# An antibody Fv against a DUF6129 domain protein

The target is a DUF6129 domain-containing protein from Betaproteobacteria, and the sequence used may be just one domain of it.

Target sequence: MISNDILGAVAAMVSEQGAGEAVVSTMRVRWPNLRFTYCSDDDMPPRLGPALTGPGFNLYLIANGDHCLALTKDPDVAIGVVVAEVVED

Starting Fv: VH: EVKLVESGGGLVQPGGSLRLSCATSGFNVLFSNEAWVRQPPGKALEWLAFIQNIAGFVTTDYSASVKGRFTISRDNSQSILYLQMNTLRAEDSATYYCARAYDDEEAYPYWGQGTLVTVSA VL: QVLMTQTPLSLPVSLGDQASISCRSSQSLLDSDGDNMLEWYLQKPGQSPKLLIYKASNRASGVPDRFSGSGSGTDFTLKISRVEAEDLGVYYCFQSMKFPRTFGGGTKLEIK

This is the structural model for those sequences.
Amino acid sequence: MISNDILGAVAAMVSEQGAGEAVVSTMRVRWPNLRFTYCSDDDMPPRLGPALTGPGFNLYLIANGDHCLALTKDPDVAIGVVVAEVVED
Amino acid sequence: EVKLVESGGGLVQPGGSLRLSCATSGFNVLFSNEAWVRQPPGKALEWLAFIQNIAGFVTTDYSASVKGRFTISRDNSQSILYLQMNTLRAEDSATYYCARAYDDEEAYPYWGQGTLVTVSA
Amino acid sequence: QVLMTQTPLSLPVSLGDQASISCRSSQSLLDSDGDNMLEWYLQKPGQSPKLLIYKASNRASGVPDRFSGSGSGTDFTLKISRVEAEDLGVYYCFQSMKFPRTFGGGTKLEIK
């Protein structure tokens, strides 16, 4: 479960510090019970859109599905966040 | 095009170790769902081990028959899936396959050709 | 673990016959989205397994429409409406609902 307060704080951190491994490392310290990763948005599959968009980044949520890990848009079931960097053409 | 090619099979003594490789290509390594499956000669298929990567989150699981002895892993930079097999026994003799699911599916439409492992004194 | 029981173990047929293979699981394979996490594979002699059916009833790409899957929960059936020579081999059901994943024991489709 990822509250709206946590998701908003994550988005603010990325907006201020930029998307990258450095900001994700800070998130892991701040929320040790949640999981965080960083990648390029170009690597995300097109079938599921982001849970949140921001300037130069998208956030995606991860949950335990019935039979394996899955992307979700539902923060109530989320166990982690993907910080995906959006690079303009 | 998704392709899987196993290698590393051979003859090994009981108690020995062997590492199988599965060269993979044609899919996004950040979103992988792969398995090892074996088949002893003339017998049924047996699912052994699972690895999933979803955007850098990695999870594994094992059948009871190999848990603690076998380790599934993946080198994404080389696009190679591994099965490390320790403490081998005669009943581990089989053809070993690697298999891959689509990104958000659990079925295996992609299989390698298999590699033979023979465990005998 | 989920036990998968296939019947029959061997199914002798003449070409052109209808064939029916049963698979039963020890636990329900129905997920929270209403999908039955049950697959069918065919392994022809000397070949790797090939996916035929996923989610109990969906044909995989390139699979002829003479193959159909049905069932829900714990009881599943694969039907072949008119057996051809290329259909001979061993059929396996497979559950993808629970870890560890498990195969059935196989059903050999062979000529009488």

The site combines strand residues (Arg35, Thr37, Cys39, Ile62, Leu69 to Leu71, Val82), a stretch from helical Asp43 through Met44 and Pro45 to Arg47, and a loop bearing Asp66, His67 and Cys68. Antibody residues are marked VH or VL and numbered sequentially along each chain; unmarked residues belong to the target. All structures and binding changes here come from computation, not measurement. Each mutant is built on the running best and compared with it.

## Contacts at Asp43, Thr37 and His67

The first mutant combines VH p.Leu30Tyr with VL p.Arg101Thr. VH Leu30 rests against Asp43, and VL Arg101 hydrogen-bonds to the His67 backbone. Predicted affinity decreases sharply. The tyrosine still meets Asp43, but the threonine has no stable contact, probably being too short to reach. That lost bond may outweigh new contacts to His67 from VH Glu106 and VL Phe99, although neither mutation is tested alone.

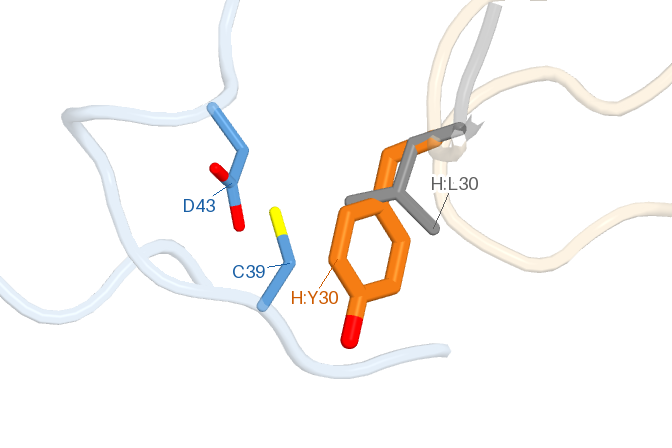
VH p.Leu30Tyr beside Cys39 and Asp43, with the old side chain gray, the new one orange and target residues blue. Dashes in these pictures mark polar contacts in a single prediction; the text follows the consensus of the predictions, so the two can differ.

VH p.Ala55Thr comes with VL p.Ser96Leu. VH Ala55 lies against Met44 and Val82 and bonds through its backbone to Thr37, while VL Ser96 only grazes His67. The modelled interaction gets stronger, and this becomes the running best. The threonine gives up Met44 but adds a hydrogen bond to Thr37; the leucine remains peripheral. Elsewhere, VH Leu30 reaches Cys39, VH Asp104 reaches Pro45, and VH Glu106 bonds to His67. The threonine's hydroxyl is a plausible cause, though the gain belongs to the pair.

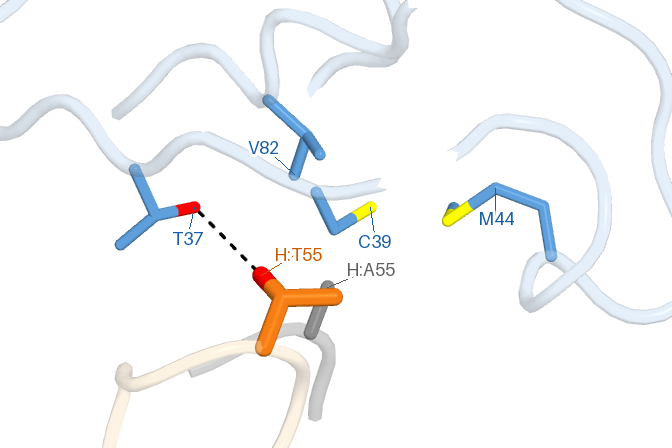
VH p.Ala55Thr with Thr37, Cys39, Met44 and Val82.

VH p.Phe50Arg and VH p.Glu106Asp alter a phenylalanine that brushes Cys68 and a glutamate that touches Cys68 and bonds to His67. The result is a large predicted loss. Both new residues make only marginal contact, and VH Gln52 loses Cys68. Aspartate may be too short for the histidine bond, or arginine may sit poorly in place of a hydrophobic ring.

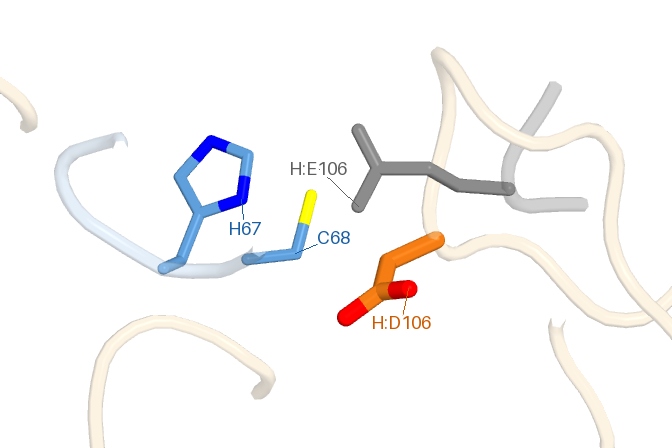
VH p.Glu106Asp beside His67 and Cys68.

## CDR-H2, the strands and the Met44 patch

VH p.Gly56Trp replaces a glycine at the fringe of Arg35 and Thr37. It is predicted to diminish binding greatly. The indole lies against Thr37, but VH Thr55 loses its backbone bond to that residue. Glycine permits backbone angles that other residues resist, so a bulky replacement may distort the loop.

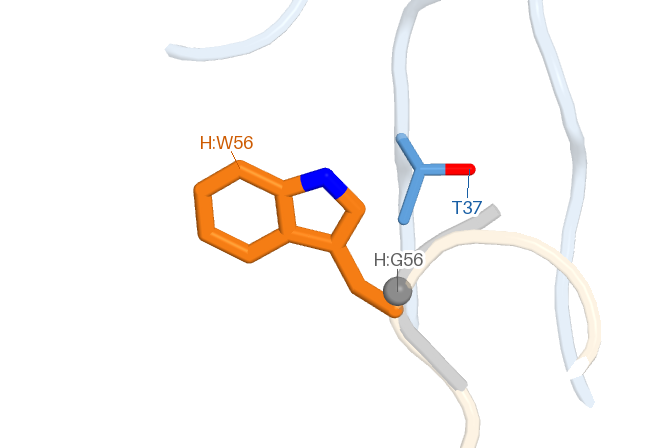
VH p.Gly56Trp next to Thr37.

VH p.Gln52Phe changes a residue that contacts Cys68 and Leu69 and hydrogen-bonds to the Leu69 backbone. The modelled interaction gets much weaker. Phenylalanine keeps the packing but cannot form the bond, which suggests that this spot needs a polar partner for the target's main chain.

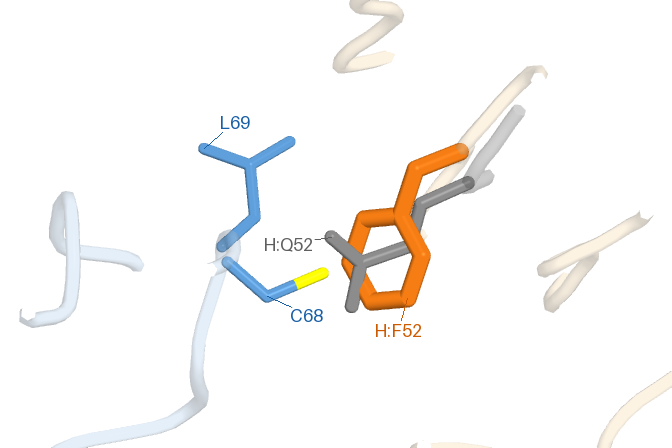
VH p.Gln52Phe against Cys68 and Leu69.

The next mutant carries VH p.Phe57Ser and VL p.Ser32Phe. VH Phe57 spreads across Arg35, Phe36, Thr37, Ile62 and Gly80, while VL Ser32 bonds to Asp66 through both backbone and side chain. Predicted affinity decreases steeply. The new serine hardly reaches the strands, and the new phenylalanine keeps only the backbone bond to Asp66. Lost nonpolar cover, the missing hydroxyl, or both could be responsible.

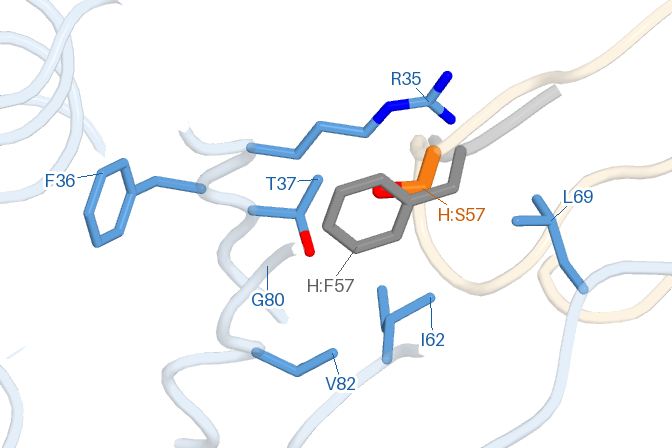
VH p.Phe57Ser with Arg35, Phe36, Thr37, Ile62, Leu69, Gly80 and Val82.

VH p.Phe31Met exchanges the ring that sits on Met44 and Pro45. Predicted affinity is essentially unchanged, so the phenylalanine stays. Methionine holds Pro45, while VH Thr55 picks up Met44 and Cys39. A flexible hydrophobic side chain apparently serves about as well here.

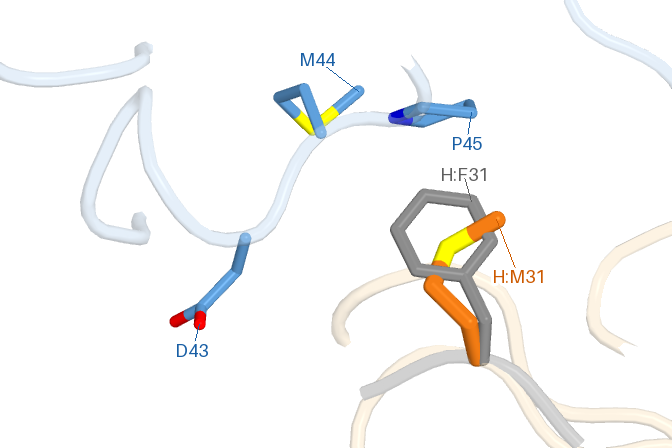
VH p.Phe31Met near Asp43, Met44 and Pro45.

VH p.Phe57Val returns to the ring lying over the strands from Arg35 to Gly80. This is predicted to boost binding, and the mutant becomes the running best. Valine retains only Arg35 and Ile62, and VH Thr55 loses its backbone bond to Thr37, so the contacts do not explain the gain. A compact, branched side chain may suit the local backbone while keeping nonpolar cover that serine lacks.

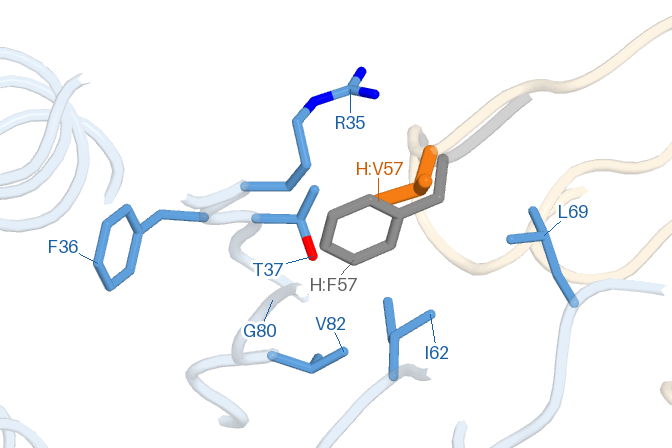
VH p.Phe57Val with Arg35, Phe36, Thr37, Ile62, Leu69, Gly80 and Val82.

## The Asp66–His67 loop and the flanking VH contacts

VL p.Asp31Asn neutralizes an aspartate that lies against the like-charged Asp66 and both touches and hydrogen-bonds to His67. A large predicted loss follows. The mutant cannot be placed on the target with confidence, so its contacts are unknown. The carboxylate may matter more as a partner for His67, or as a support for its own loop, than it costs in repulsion.

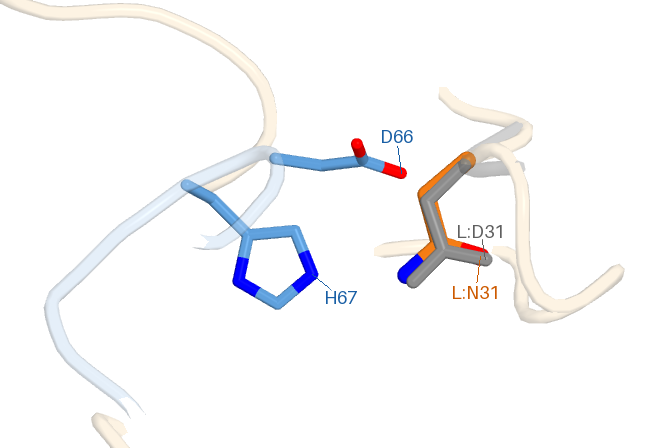
VL p.Asp31Asn laid onto the earlier design's pose, beside Asp66 and His67.

VH p.Gln52Met is paired with VL p.Asp33Arg. The glutamine bonds to the Leu69 backbone, and the aspartate just skirts Asp66. The modelled interaction gets weaker. Methionine preserves packing on Cys68 and Leu69 without the bond, and arginine forms no salt bridge to Asp66. The pairing blurs the cause, but the result agrees with the earlier phenylalanine in pointing to the missing amide.

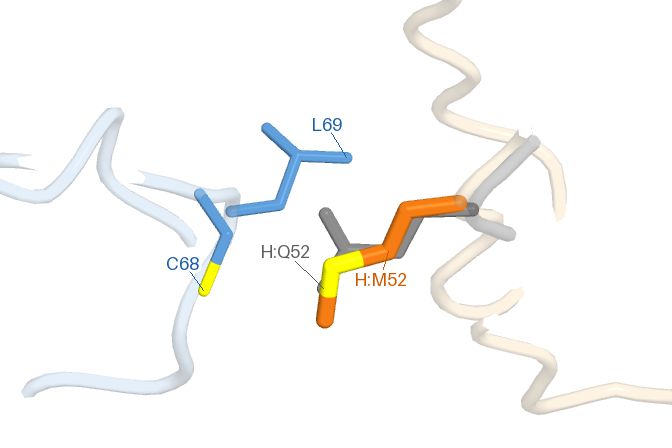
VH p.Gln52Met against Cys68 and Leu69.

VH p.Phe31Gly and VH p.Gly56Lys change the ring now covering Met44, Pro45 and Leu71 and the glycine near Arg35 and Thr37. Together they are predicted to diminish binding severely, and no reliable pose emerges. Glycine would strip the cover that methionine partly supplies, while lysine could strain the loop and bring positive charge toward Arg35.

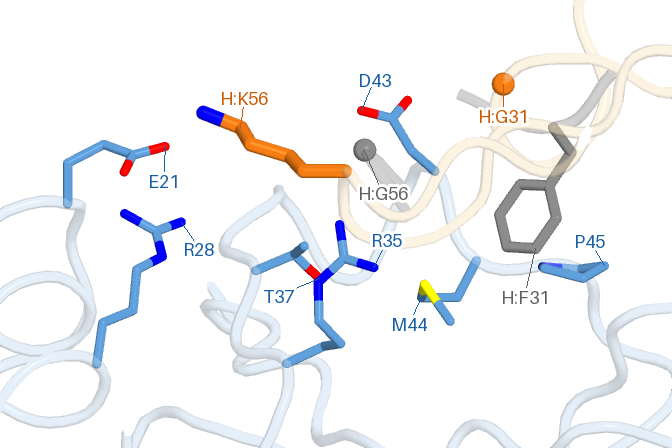
VH p.Phe31Gly and VH p.Gly56Lys laid onto the earlier design's pose, with Glu21, Arg28, Arg35, Thr37, Asp43, Met44 and Pro45.

VL p.Ser32Arg and VL p.Arg101Gly replace hydrogen-bond partners of Asp66 and the His67 backbone, respectively. Predicted affinity decreases greatly, and the binding geometry is again uncertain. Arginine might seem a match for Asp66, but it is much longer than serine, and glycine has no side chain to offer His67. Both positions also feature in earlier predicted losses, always alongside another mutation.

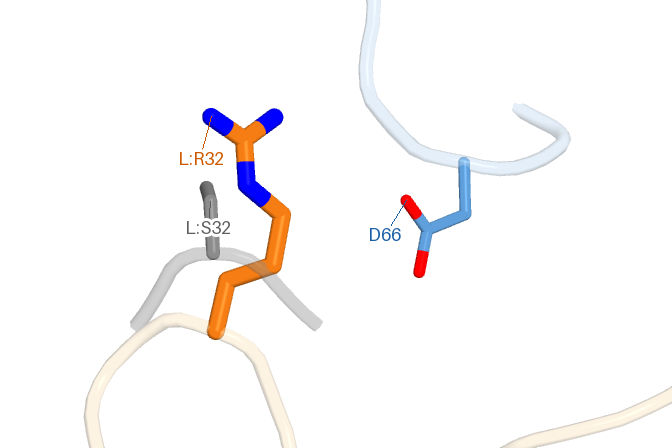
VL p.Ser32Arg near Asp66.

VL p.Phe99Tyr adds a hydroxyl to a ring that only skims His67. The outcome is a predicted loss. Yet the tyrosine packs against His67 and bonds to its backbone, so the contacts offer no explanation. The cost of taking the hydroxyl out of water may exceed the return.

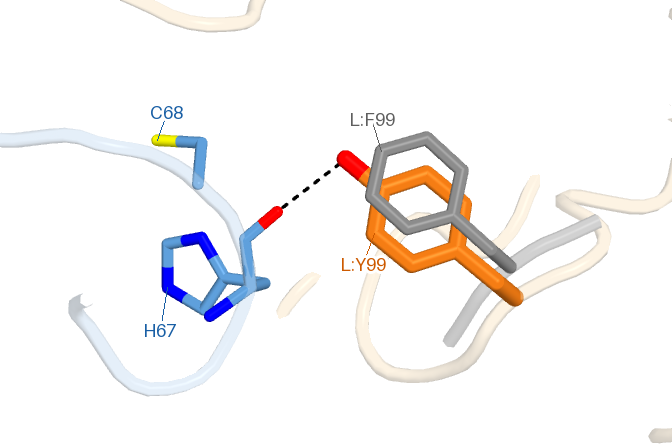
VL p.Phe99Tyr beside His67 and Cys68.

## The rim and the Thr37 surface

VH p.Asn28Asp accompanies VH p.Gly56Asn. The original asparagine bonds to the Asp43 backbone, and the glycine borders Arg35 and Thr37. Predicted affinity decreases. The aspartate loses the bond, plausibly because it lacks an amide donor and faces an acidic residue. The new asparagine scarcely meets Thr37, although VH Thr55 regains its backbone bond there. Either mutation could carry the cost.

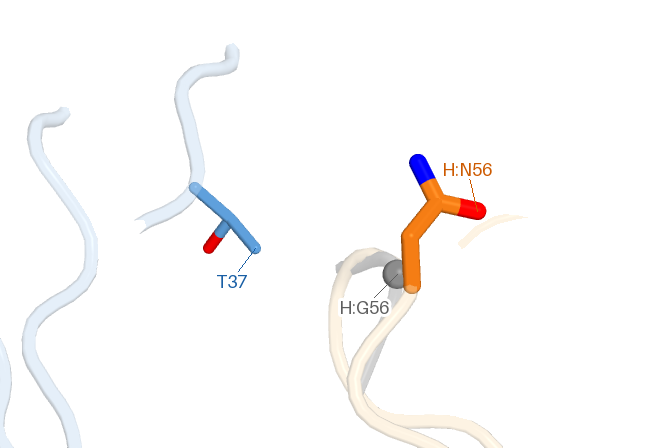
VH p.Gly56Asn next to Thr37.

VH p.Val29Pro and VH p.Tyr102Gly affect residues with no persistent target contact. They bring a predicted gain and are carried forward in a new running best. Neither replacement engages the target, and VH Phe31 loses Leu71, so direct contacts do not account for it. Proline might stiffen CDR-H1, or glycine might relieve crowding in CDR-H3.

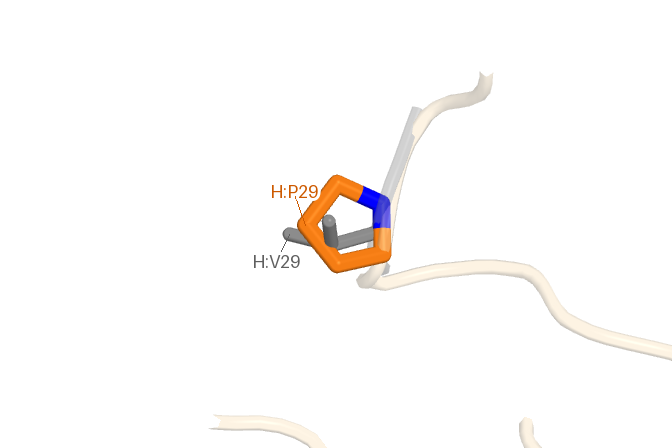
VH p.Val29Pro, with no target residue close enough to be drawn.

VH p.Gly56His and VH p.Glu105Asn alter the glycine bordering Thr37 and a glutamate with no stable contact. The modelled interaction gets far weaker, even though the histidine bonds to Thr37 and the asparagine edges toward Cys68. Every replacement of VH Gly56 accompanies a predicted loss, consistent with a loop that needs glycine, but only tryptophan is tested alone.

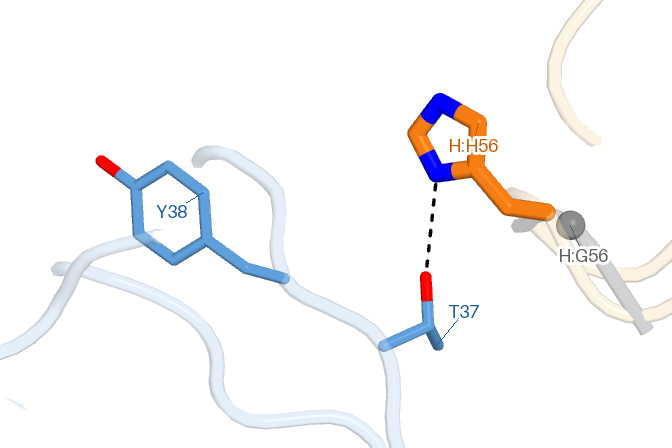
VH p.Gly56His with Thr37 and Tyr38.

VL p.Lys55Ala trims a CDR-L2 lysine that makes no lasting contact with the target. Predicted affinity holds about level, and the running best is retained. Alanine makes no contact either, though VH Phe31 recovers Leu71. The position seems to contribute little.

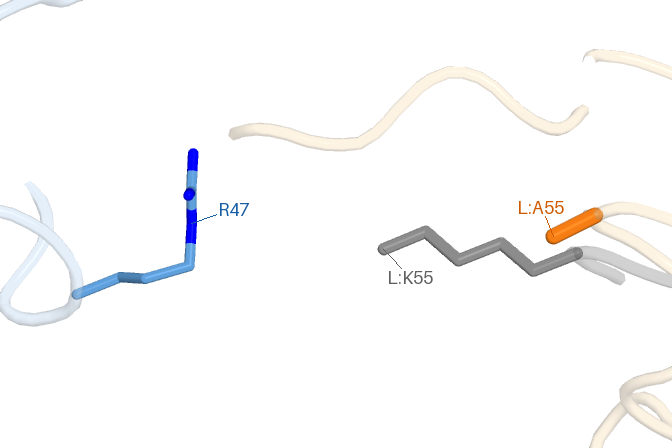
VL p.Lys55Ala in the vicinity of Arg47.

VH p.Thr55Tyr is combined with VL p.Met37Arg. The threonine bonds to Thr37 and touches Val82, and the methionine leans on His67. The pair is predicted to diminish binding substantially. Tyrosine spreads over Thr37, Cys39, Met44 and Val82 and bonds to the Asp43 backbone, while arginine bonds to His67. However, the side-chain bond to Thr37 disappears and VH Phe31 loses Met44. The ring may crowd this patch, or the arginine's charge may be poorly accommodated.

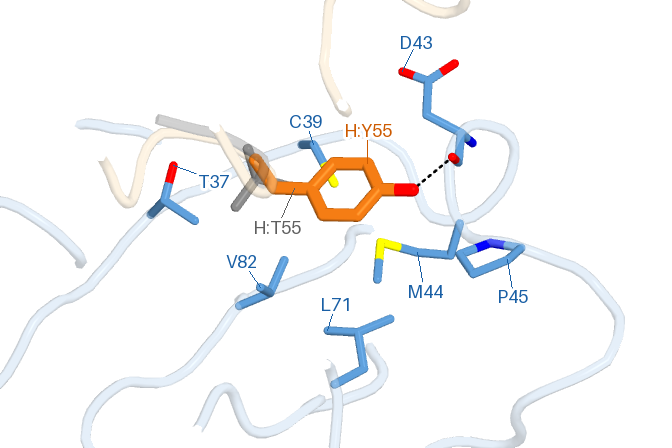
VH p.Thr55Tyr among Thr37, Cys39, Asp43, Met44, Pro45, Leu71 and Val82.

## The assembled interface

The best design overall carries VH p.Val29Pro, VH p.Ala55Thr, VH p.Phe57Val, VH p.Tyr102Gly and VL p.Ser96Leu. Its predicted affinity is far above that of the starting Fv, and its interface is modelled with confidence.

Final Fv: VH: EVKLVESGGGLVQPGGSLRLSCATSGFNPLFSNEAWVRQPPGKALEWLAFIQNITGVVTTDYSASVKGRFTISRDNSQSILYLQMNTLRAEDSATYYCARAGDDEEAYPYWGQGTLVTVSA VL: QVLMTQTPLSLPVSLGDQASISCRSSQSLLDSDGDNMLEWYLQKPGQSPKLLIYKASNRASGVPDRFSGSGSGTDFTLKISRVEAEDLGVYYCFQLMKFPRTFGGGTKLEIK

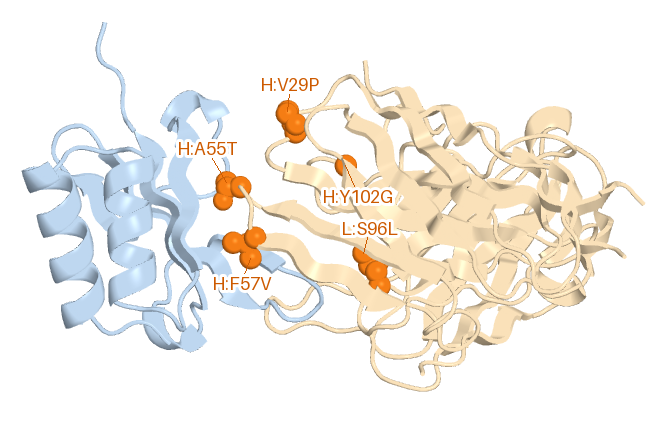
The whole final complex, with the target pale blue, the binder pale orange and side chains that differ from the start as orange spheres.

Across the strands, the predictions favor modestly sized side chains from CDR-H2: an amide at VH Gln52 for the Leu69 backbone, a small hydroxyl-bearing residue at VH Thr55 for Thr37 and Val82, no side chain at VH Gly56, and a compact hydrophobe at VH Val57 against Arg35 and Ile62. VH Ile54 and VH Thr59 complete the packing around Leu69, though neither is varied.

Met44 and Pro45 appear to want a sizeable hydrophobe, with phenylalanine or methionine at VH position 31, flanked by VH Asn28 and VH Leu30 at Asp43. On the Asp66–His67 loop, the predictions favor the carboxylate of VL Asp31, the hydroxyl of VL Ser32, the reach of VL Arg101 and the nonpolar VL Met37, with only the aspartate tested in isolation. Away from direct contact, they favor VH Pro29 and VH Gly102 as a pair.

The predictions argue against trading these hydrogen bonds for hydrophobic bulk, filling the space at VH Gly56, or removing a charge merely because a like charge lies nearby. Extra contacts are an unreliable guide on this target, since several mutants gain them while losing predicted affinity.